The target is acylphosphatase from Bifidobacterium longum, an enzyme that hydrolyzes acyl phosphates. The binding site spans a glycine-rich loop, the helix after it, and nearby loops and strands.

Target sequence: MRQSANLVRKHIVVTGLVQGVGFRYFTVTQARRLGVQGWVRNCRDGSVELEAQGSSDAVQALVEQLAIGPRWSEVSHVAVHDMPIIDETARAFGVRQ

Starting minibinder, 90 residues: SVKEFLSDFNYQQSKDWEKADKSMTPEEFLRKSGEKLVKQAKEEGFTAEEFAEAFVVMVVFLAVDAELDLSGINIPDLKKEGLALFLANQ

Co-folded model of the target and the binder:
Amino acid sequence: MRQSANLVRKHIVVTGLVQGVGFRYFTVTQARRLGVQGWVRNCRDGSVELEAQGSSDAVQALVEQLAIGPRWSEVSHVAVHDMPIIDETARAFGVRQ
Amino acid sequence: SVKEFLSDFNYQQSKDWEKADKSMTPEEFLRKSGEKLVKQAKEEGFTAEEFAEAFVVMVVFLAVDAELDLSGINIPDLKKEGLALFLANQ
Repeated sequence: MRQSANLVRKHIVVTGLVQGVGFRYFTVTQARRLGVQGWVRNCRDGSVELEAQGSSDAVQALVEQLAIGPRWSEVSHVAVHDMPIIDETARAFGVRQ
Repeated sequence: SVKEFLSDFNYQQSKDWEKADKSMTPEEFLRKSGEKLVKQAKEEGFTAEEFAEAFVVMVVFLAVDAELDLSGINIPDLKKEGLALFLANQ
């Protein structure tokens, strides 16, 4: 019973015109506002990749914000896959290289 | 397009930062990048408001790329700085 029944972790890849437009800063800002833990990075193929862990509602809200993106972005696709919950040692969502 | 311009500009500045002299501070690099941005943005026909927002995006992008402390970023101050830079180059 005692599980955090709504705790989820997602692997997310955002494609489109998403690098060089402040997407990582946008993602960190939204994730921290929503209480979501994890990390975001730019990939060499031009995509933005992240892992997001938190309540199901908070992670879903983050995904909805990623589909919008910051003003100068053009999001083509947001791919979302479940992954196992981990013992998250980072206290706040951050940028990973 | 304007969006492609900004993305391409910032990507090039990231590359230039990787190659910059180690004595160059992130602050000096950001200042020089802003001077380049205003010249190119005027060629692209930006309004002052569009430029101020693009300037903010440039600063936050390069700050993330340079691993600077993001807690010091003040968006209203950056918008004012961008607007001042744009108007000074009219």

All structures and outcomes here are computed, not measured. Residues belong to the binder unless marked as the target's. Each candidate modifies the running best, initially the starting design, and only improvements are carried forward.

Problem: Glu4, in helix 1, grazes target Leu17. Going by predicted binding, would I regret ordering Glu4Lys?

Solution: No, predicted binding improves, and Lys4 is kept. It also only grazes target Leu17, while Lys3 loses its salt bridge to target Glu74, so the contacts leave the gain unexplained.

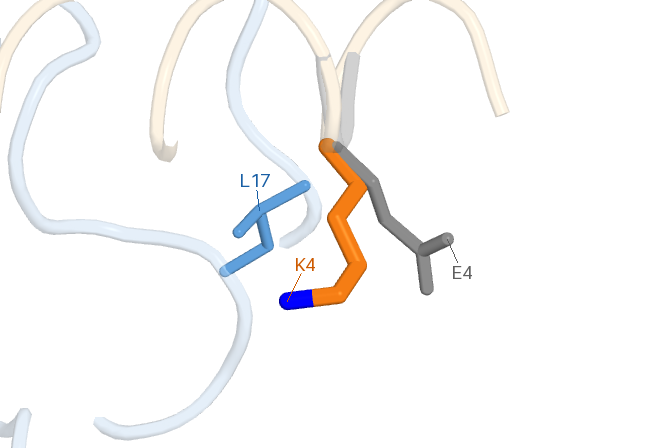
Glu4Lys beside target Leu17, with the old side chain gray, the new one orange and the target's residues blue. Each close-up shows one of several predicted models, with close polar atoms joined by dashes; the description keeps to bonds found in a majority of the models.

Problem: Asp21, in helix 1, has no lasting target contact. What affinity change is expected for Asp21Lys?

Solution: An increase is predicted, and Lys21 is kept. It makes no lasting contact either, but Lys3 regains its bridge to target Glu74, suggesting an indirect effect.

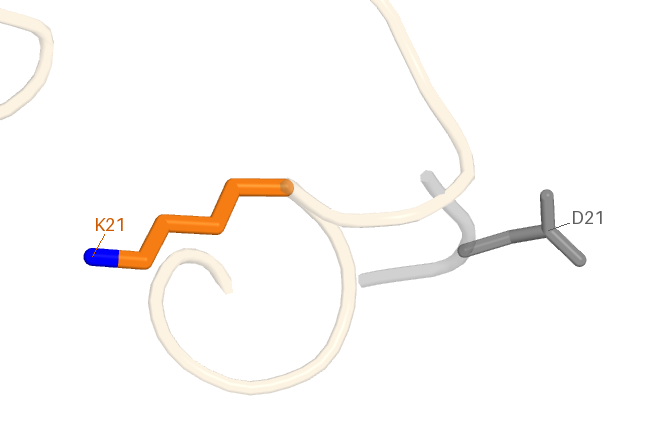
Asp21Lys, with the old binder overlaid on the new pose and no target residue near enough to draw.

Problem: Ser23 sits in a loop outside the interface. Is modelled binding better or worse after Ser23Thr?

Solution: Neither, it is expected to be similar. Thr23 also stays clear of the target, which probably explains why.

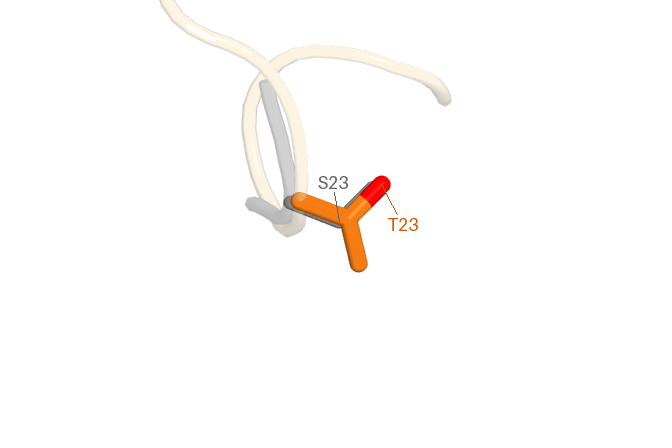
Ser23Thr, with no target residue near enough to draw.

Problem: Lys3, in helix 1, lies against target Trp72 and Glu74, forming a salt bridge with the latter. Is Lys3Met predicted to hold the target more firmly than the running best does?

Solution: No, less firmly in the model. Met3 touches target Leu17 and Trp72, but these contacts apparently cannot replace lysine's charged tip.

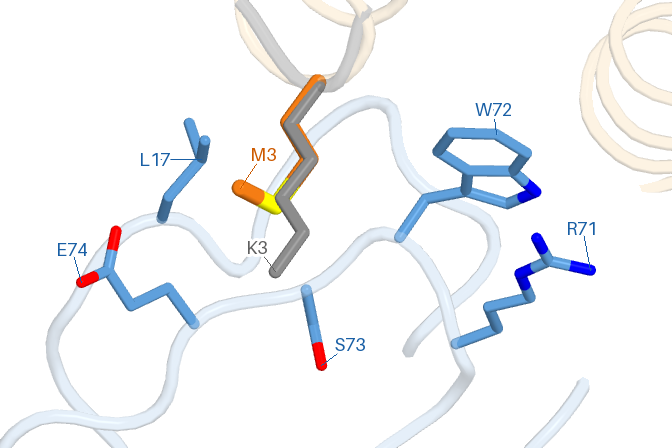
Lys3Met with target Leu17, Trp72 and Glu74.

Problem: Asn10, in helix 1, rests on target Gly20 and hydrogen-bonds to its backbone. After Asn10Thr, does predicted binding go down?

Solution: Yes, predicted binding falls sharply. Thr10 keeps both interactions, so the contacts do not explain it; perhaps the shorter, branched side chain makes them with poorer geometry.

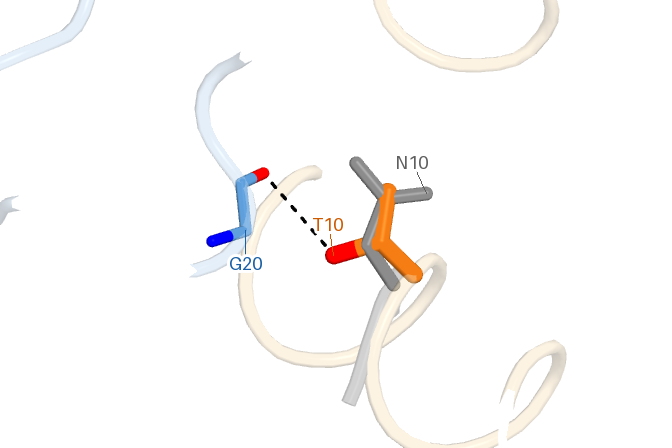
Asn10Thr with target Gly20.

Problem: Leu6, in helix 1, leans on target Trp72. What does Leu6Trp do to the computed strength of the complex?

Solution: It greatly weakens the modelled complex. Trp6 still meets target Trp72, and Val56 joins it, but Val2 and Glu53 lose that contact and Lys79 approaches the like-charged target Arg71. The bulky ring probably shifts the fit.

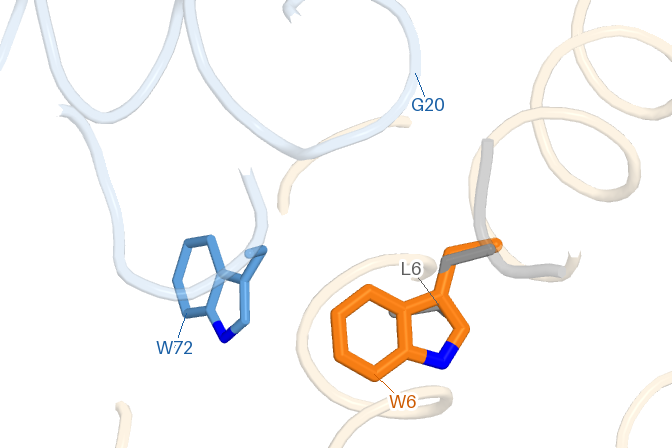
Leu6Trp with target Gly20 and Trp72.

Problem: Val64, in helix 3, nestles among target Arg24, Tyr25 and Val95. Would the prediction make me regret ordering Val64Met?

Solution: Probably; predicted binding is far worse. Met64 keeps those partners, Tyr11 hydrogen-bonds to target Gln19, and Phe46 reaches target Trp72. However, Val2, Asn10 and Leu70 lose their packing against the target, suggesting that the longer side chain displaces the binder.

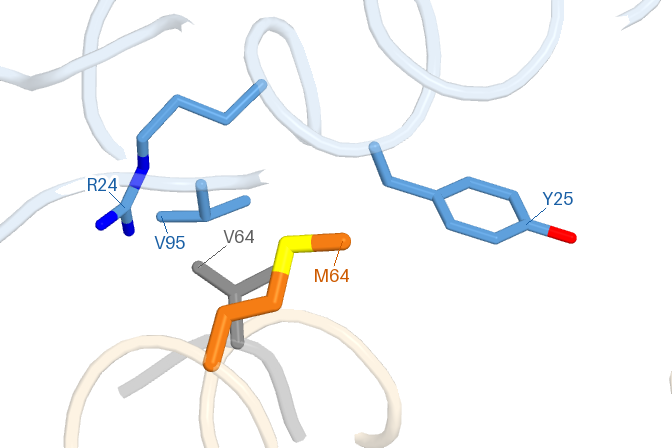
Val64Met with target Arg24, Tyr25 and Val95.

Problem: Val57, in helix 3, touches target Val21 and Trp72. What affinity change is expected for Val57Tyr?

Solution: A large decrease is predicted, and no reliable bound structure emerges. Tyrosine is probably too big for this space.

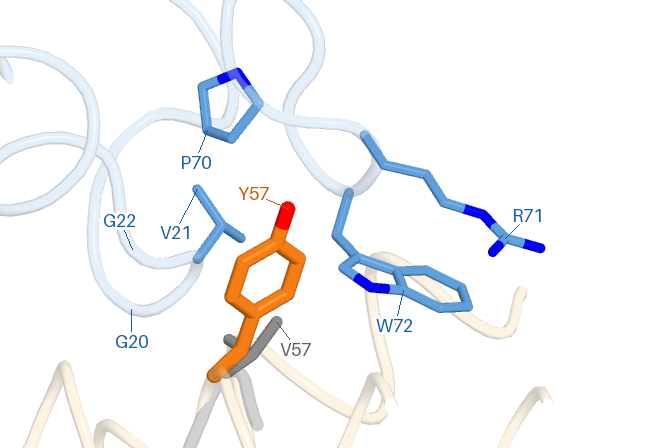
Val57Tyr with target Gly20, Val21, Gly22 and Trp72.

Problem: Asn10 hydrogen-bonds from helix 1 to the backbone of target Gly20. Is modelled binding better or worse after Asn10His?

Solution: Far worse in the prediction, which cannot place the binder with confidence. Together with the threonine result, this suggests that the backbone contact needs asparagine's particular shape.

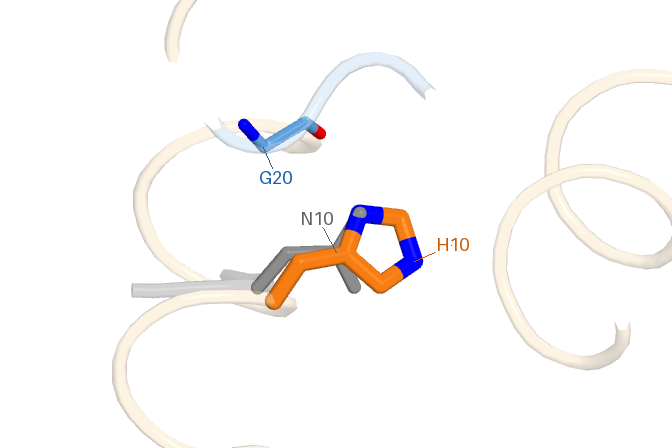
Asn10His with target Gly20.

Problem: Lys3, in helix 1, touches target Trp72 and pairs with target Glu74. Is the target expected to be held more firmly with Lys3Leu?

Solution: No, the predicted hold is weaker. Leu3 contacts target Leu17, Trp72 and Glu74 but, like methionine, lacks the positive charge that seems to suit this spot.

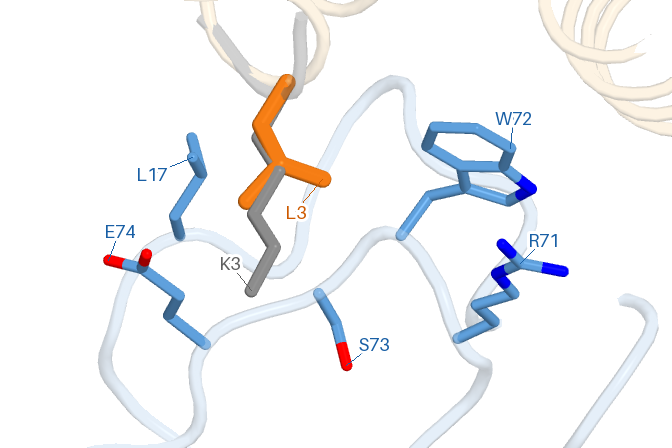
Lys3Leu with target Leu17, Trp72 and Glu74.

Problem: In helix 3, Glu53 pairs with target Arg71, Val57 touches target Val21, and both meet target Trp72. Leu70 (loop) and Ile75 (helix 4) contact target Tyr25. Does predicted binding drop after Glu53Trp+Val57His+Leu70Met+Ile75Trp?

Solution: Yes, predicted binding drops steeply, leaving no trustworthy structure. Crowding by the new rings is plausible, but no single mutation can be blamed.

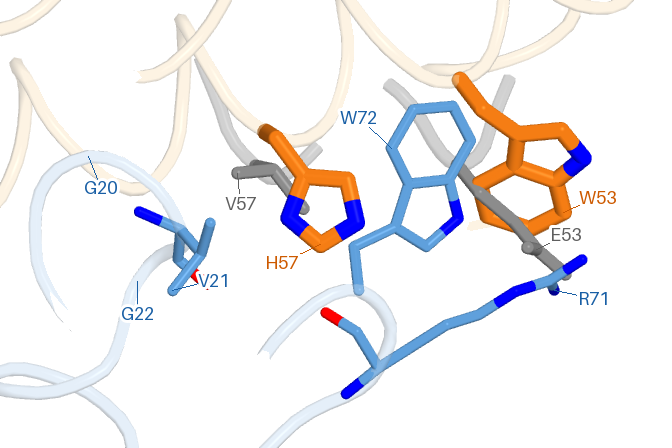
Glu53Trp+Val57His with target Val21, Arg71 and Trp72.

Problem: Val60, in helix 3, sits against target Tyr25. What does Val60Ile do to the complex's predicted strength?

Solution: It weakens the modelled complex. Ile60 still touches target Tyr25, but Ile75 no longer does, so the added methyl group may disturb the packing around that ring.

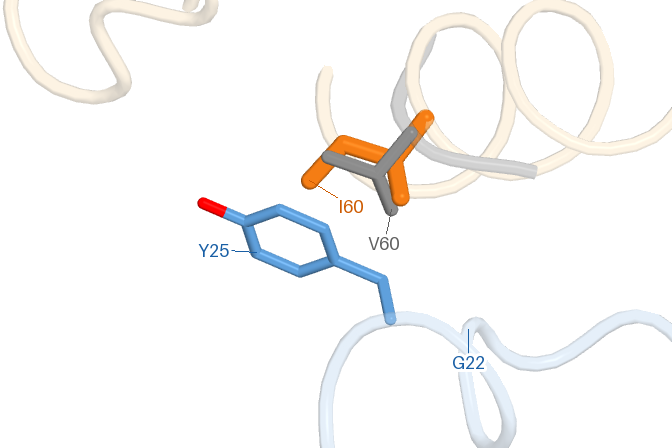
Val60Ile with target Gly22 and Tyr25.

Problem: Lys3 (helix 1) meets target Trp72 and Glu74, and Ile73 (loop) meets target Tyr25. In helix 3, Glu49 currently lacks a steady partner, while Val64 touches target Arg24, Tyr25 and Val95. Judging by computed binding, would I regret ordering Lys3Gln+Glu49Lys+Val64Leu+Ile73Met?

Solution: Probably; computed binding is much worse, and the binder's placement is uncertain. Positions 3 and 64 are each sensitive alone and may contribute, but the effects cannot be separated.

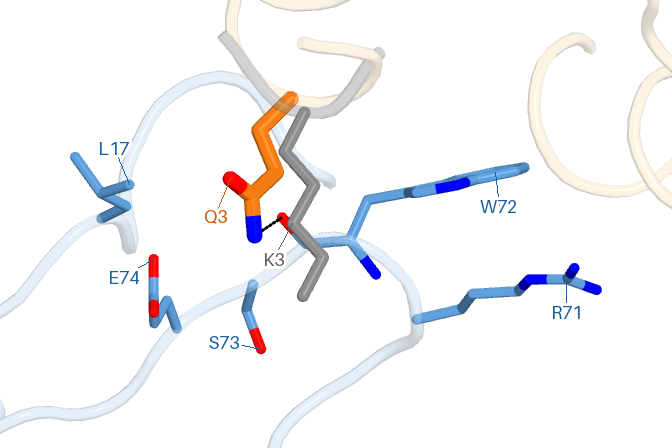
Lys3Gln with target Leu17, Trp72 and Glu74.

Problem: Phe61, in helix 3, lies on target Gly20. What affinity change is expected for Phe61Asn?

Solution: An increase is predicted, and Asn61 joins the running best. It brushes target Gly20, Val21, Gly22 and Arg24, while Glu49 gains a salt bridge to target Arg71. A small amide probably suits the loop's polar backbone better than a nonpolar ring does.

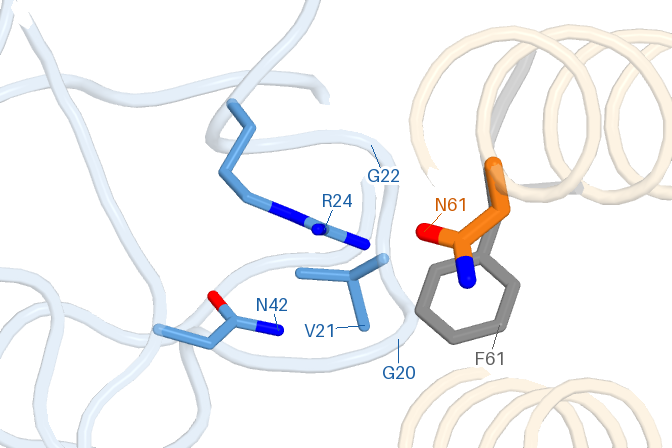
Phe61Asn with target Gly20, Val21, Gly22 and Arg24.

Problem: In helix 1, Lys3 contacts target Leu17, Trp72 and Glu74, and Lys4 grazes target Leu17. In helix 3, Val60 touches target Tyr25, and Asp65 pairs with target Arg24. Is modelled binding better or worse after Lys3Glu+Lys4Ala+Val60Glu+Asp65Arg?

Solution: Modelled binding is far worse, with no dependable structure. Reversing the charges of salt bridges and putting an acid into nonpolar packing could both hurt, though neither is isolated here.

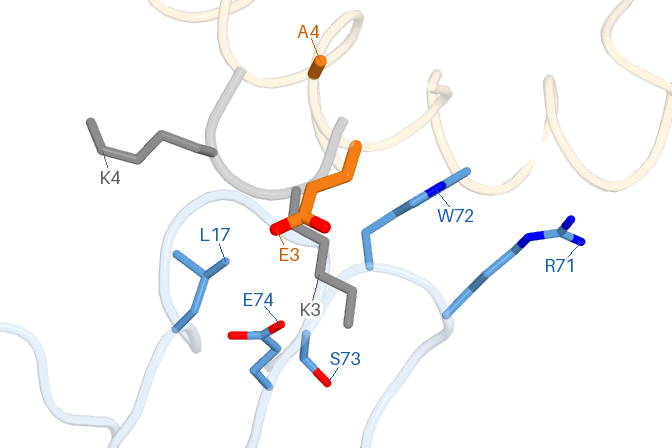
Lys3Glu+Lys4Ala with target Leu17, Trp72 and Glu74.

Problem: Val2 (helix 1) touches target Trp72. In helix 3, Glu53 meets target Arg71 and Trp72, Val60 meets target Tyr25, and Val64 meets target Arg24, Tyr25 and Val95. Is a firmer hold predicted for Val2Leu+Glu53Asp+Val60Leu+Val64Ile?

Solution: No, the predicted hold is about as firm, so the running best stays. Asp53, Asn61 and the Ile64 backbone gain hydrogen bonds to target Trp72, Arg24 and Gln97, respectively, and Phe46 and Glu50 reach target Trp72. Losses may offset this: Leu2 only grazes that ring, Leu70 leaves target Val28, and Ile73 and Ile75 leave target Tyr25.

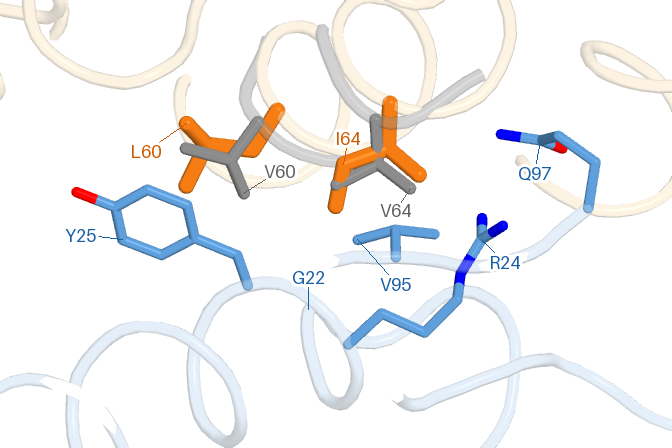
Val60Leu+Val64Ile with target Arg24, Tyr25, Val95 and Gln97.

Problem: In helix 3, Glu49 pairs with target Arg71, Val57 touches target Val21, and Val64 touches target Arg24, Tyr25 and Val95. Loop residue Ile73 meets target Tyr25. Does predicted binding go down after Glu49Asp+Val57Leu+Val64Ile+Ile73Gln?

Solution: Yes, it is predicted to go down. The three mutated helix positions keep their partners, and Glu50 and Glu53 gain contacts around target Trp72, but Gln73 lets go of target Tyr25. That loss is a possible cause, untested alone.

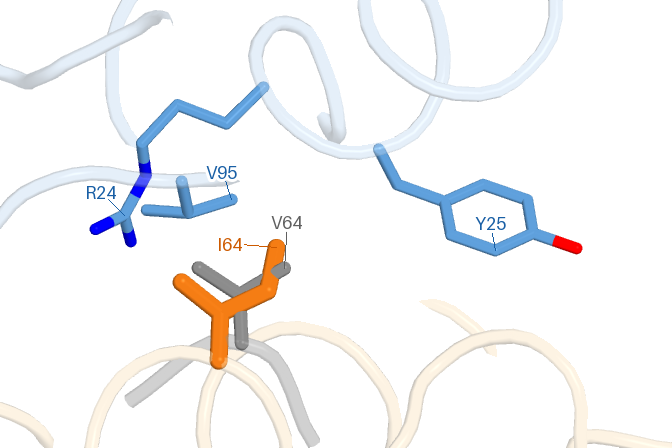
Val64Ile with target Arg24, Tyr25 and Val95.

Problem: Val2 (helix 1) and Glu53 (helix 3) touch target Trp72, and Glu53 pairs with target Arg71. Tyr11 (helix 1) and Asp77 (helix 4) lack lasting target contacts. What does Val2Lys+Tyr11Lys+Glu53Asp+Asp77Ala do to the complex's computed strength?

Solution: It strengthens the modelled complex, and all four mutations are kept. Asp53 retains the salt bridge and hydrogen-bonds to target Trp72, which Phe46 and Glu50 now touch and Lys2 only grazes. Lys11 meets target Gln19, Lys3 hydrogen-bonds to the backbone of target Ser73, and Ala77 stays clear. The added contacts probably help, but no mutation earns individual credit.

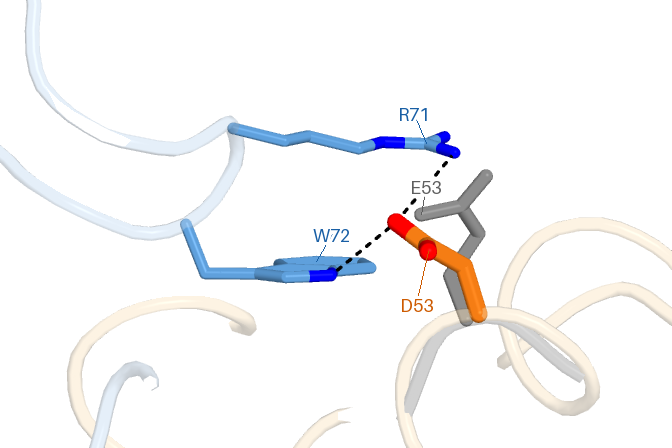
Glu53Asp with target Arg71 and Trp72.

Problem: Glu49, in helix 3, forms a salt bridge with target Arg71. On predicted binding, would I regret ordering Glu49Lys?

Solution: Not really; predicted binding is about unchanged, so Glu49 stays. Lys49 has no steady partner, and Glu50 leaves target Trp72. The bridge may be dispensable because Asp53 also pairs with target Arg71.

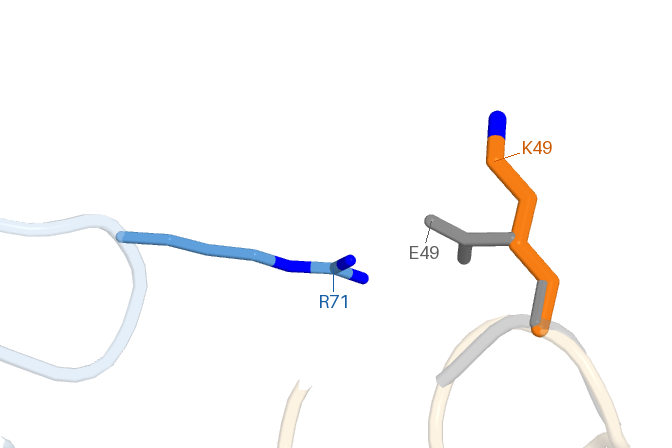
Glu49Lys with target Arg71.

The overall best is Val2Lys+Glu4Lys+Tyr11Lys+Asp21Lys+Glu53Asp+Phe61Asn+Asp77Ala, predicted to bind far better than the start, with a confidently modelled interface.

Final sequence: SKKKFLSDFNKQQSKDWEKAKKSMTPEEFLRKSGEKLVKQAKEEGFTAEEFADAFVVMVVNLAVDAELDLSGINIPALKKEGLALFLANQ

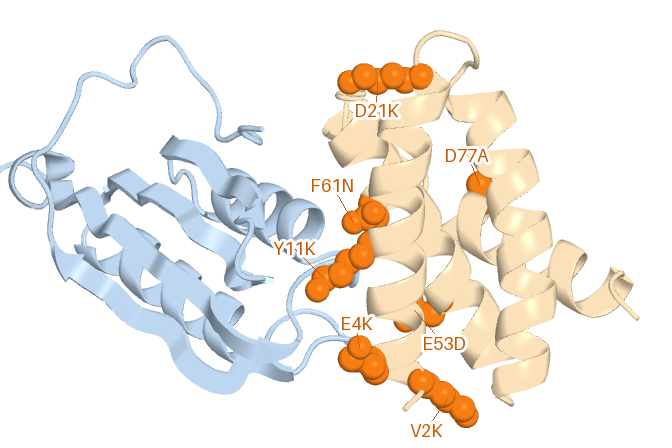
The final complex, with the target pale blue, the binder pale orange and side chains that differ from the start as orange spheres.

The predictions favor an interface carried by helices 1 and 3. Facing the target's glycine-rich loop, they favor small amides: Asn10 for the backbone of target Gly20, and Asn61, which ends up hydrogen-bonded to target Arg24. They favor modestly sized nonpolar side chains, with Leu6 on target Trp72, Val57 on target Val21, and Val60 and Val64 on target Tyr25, supported by Leu70, Ile73 and Ile75. The preferred design sets Asp53 and Asp65 opposite target Arg71 and Arg24, and Lys3 near target Glu74, although that last salt bridge comes and goes. Positions 23 and 49 tolerate the changes tried. The predictions argue against large rings at 6 and 57, replacing Asn10, nonpolar residues at 3, isoleucine at 60 and methionine at 64.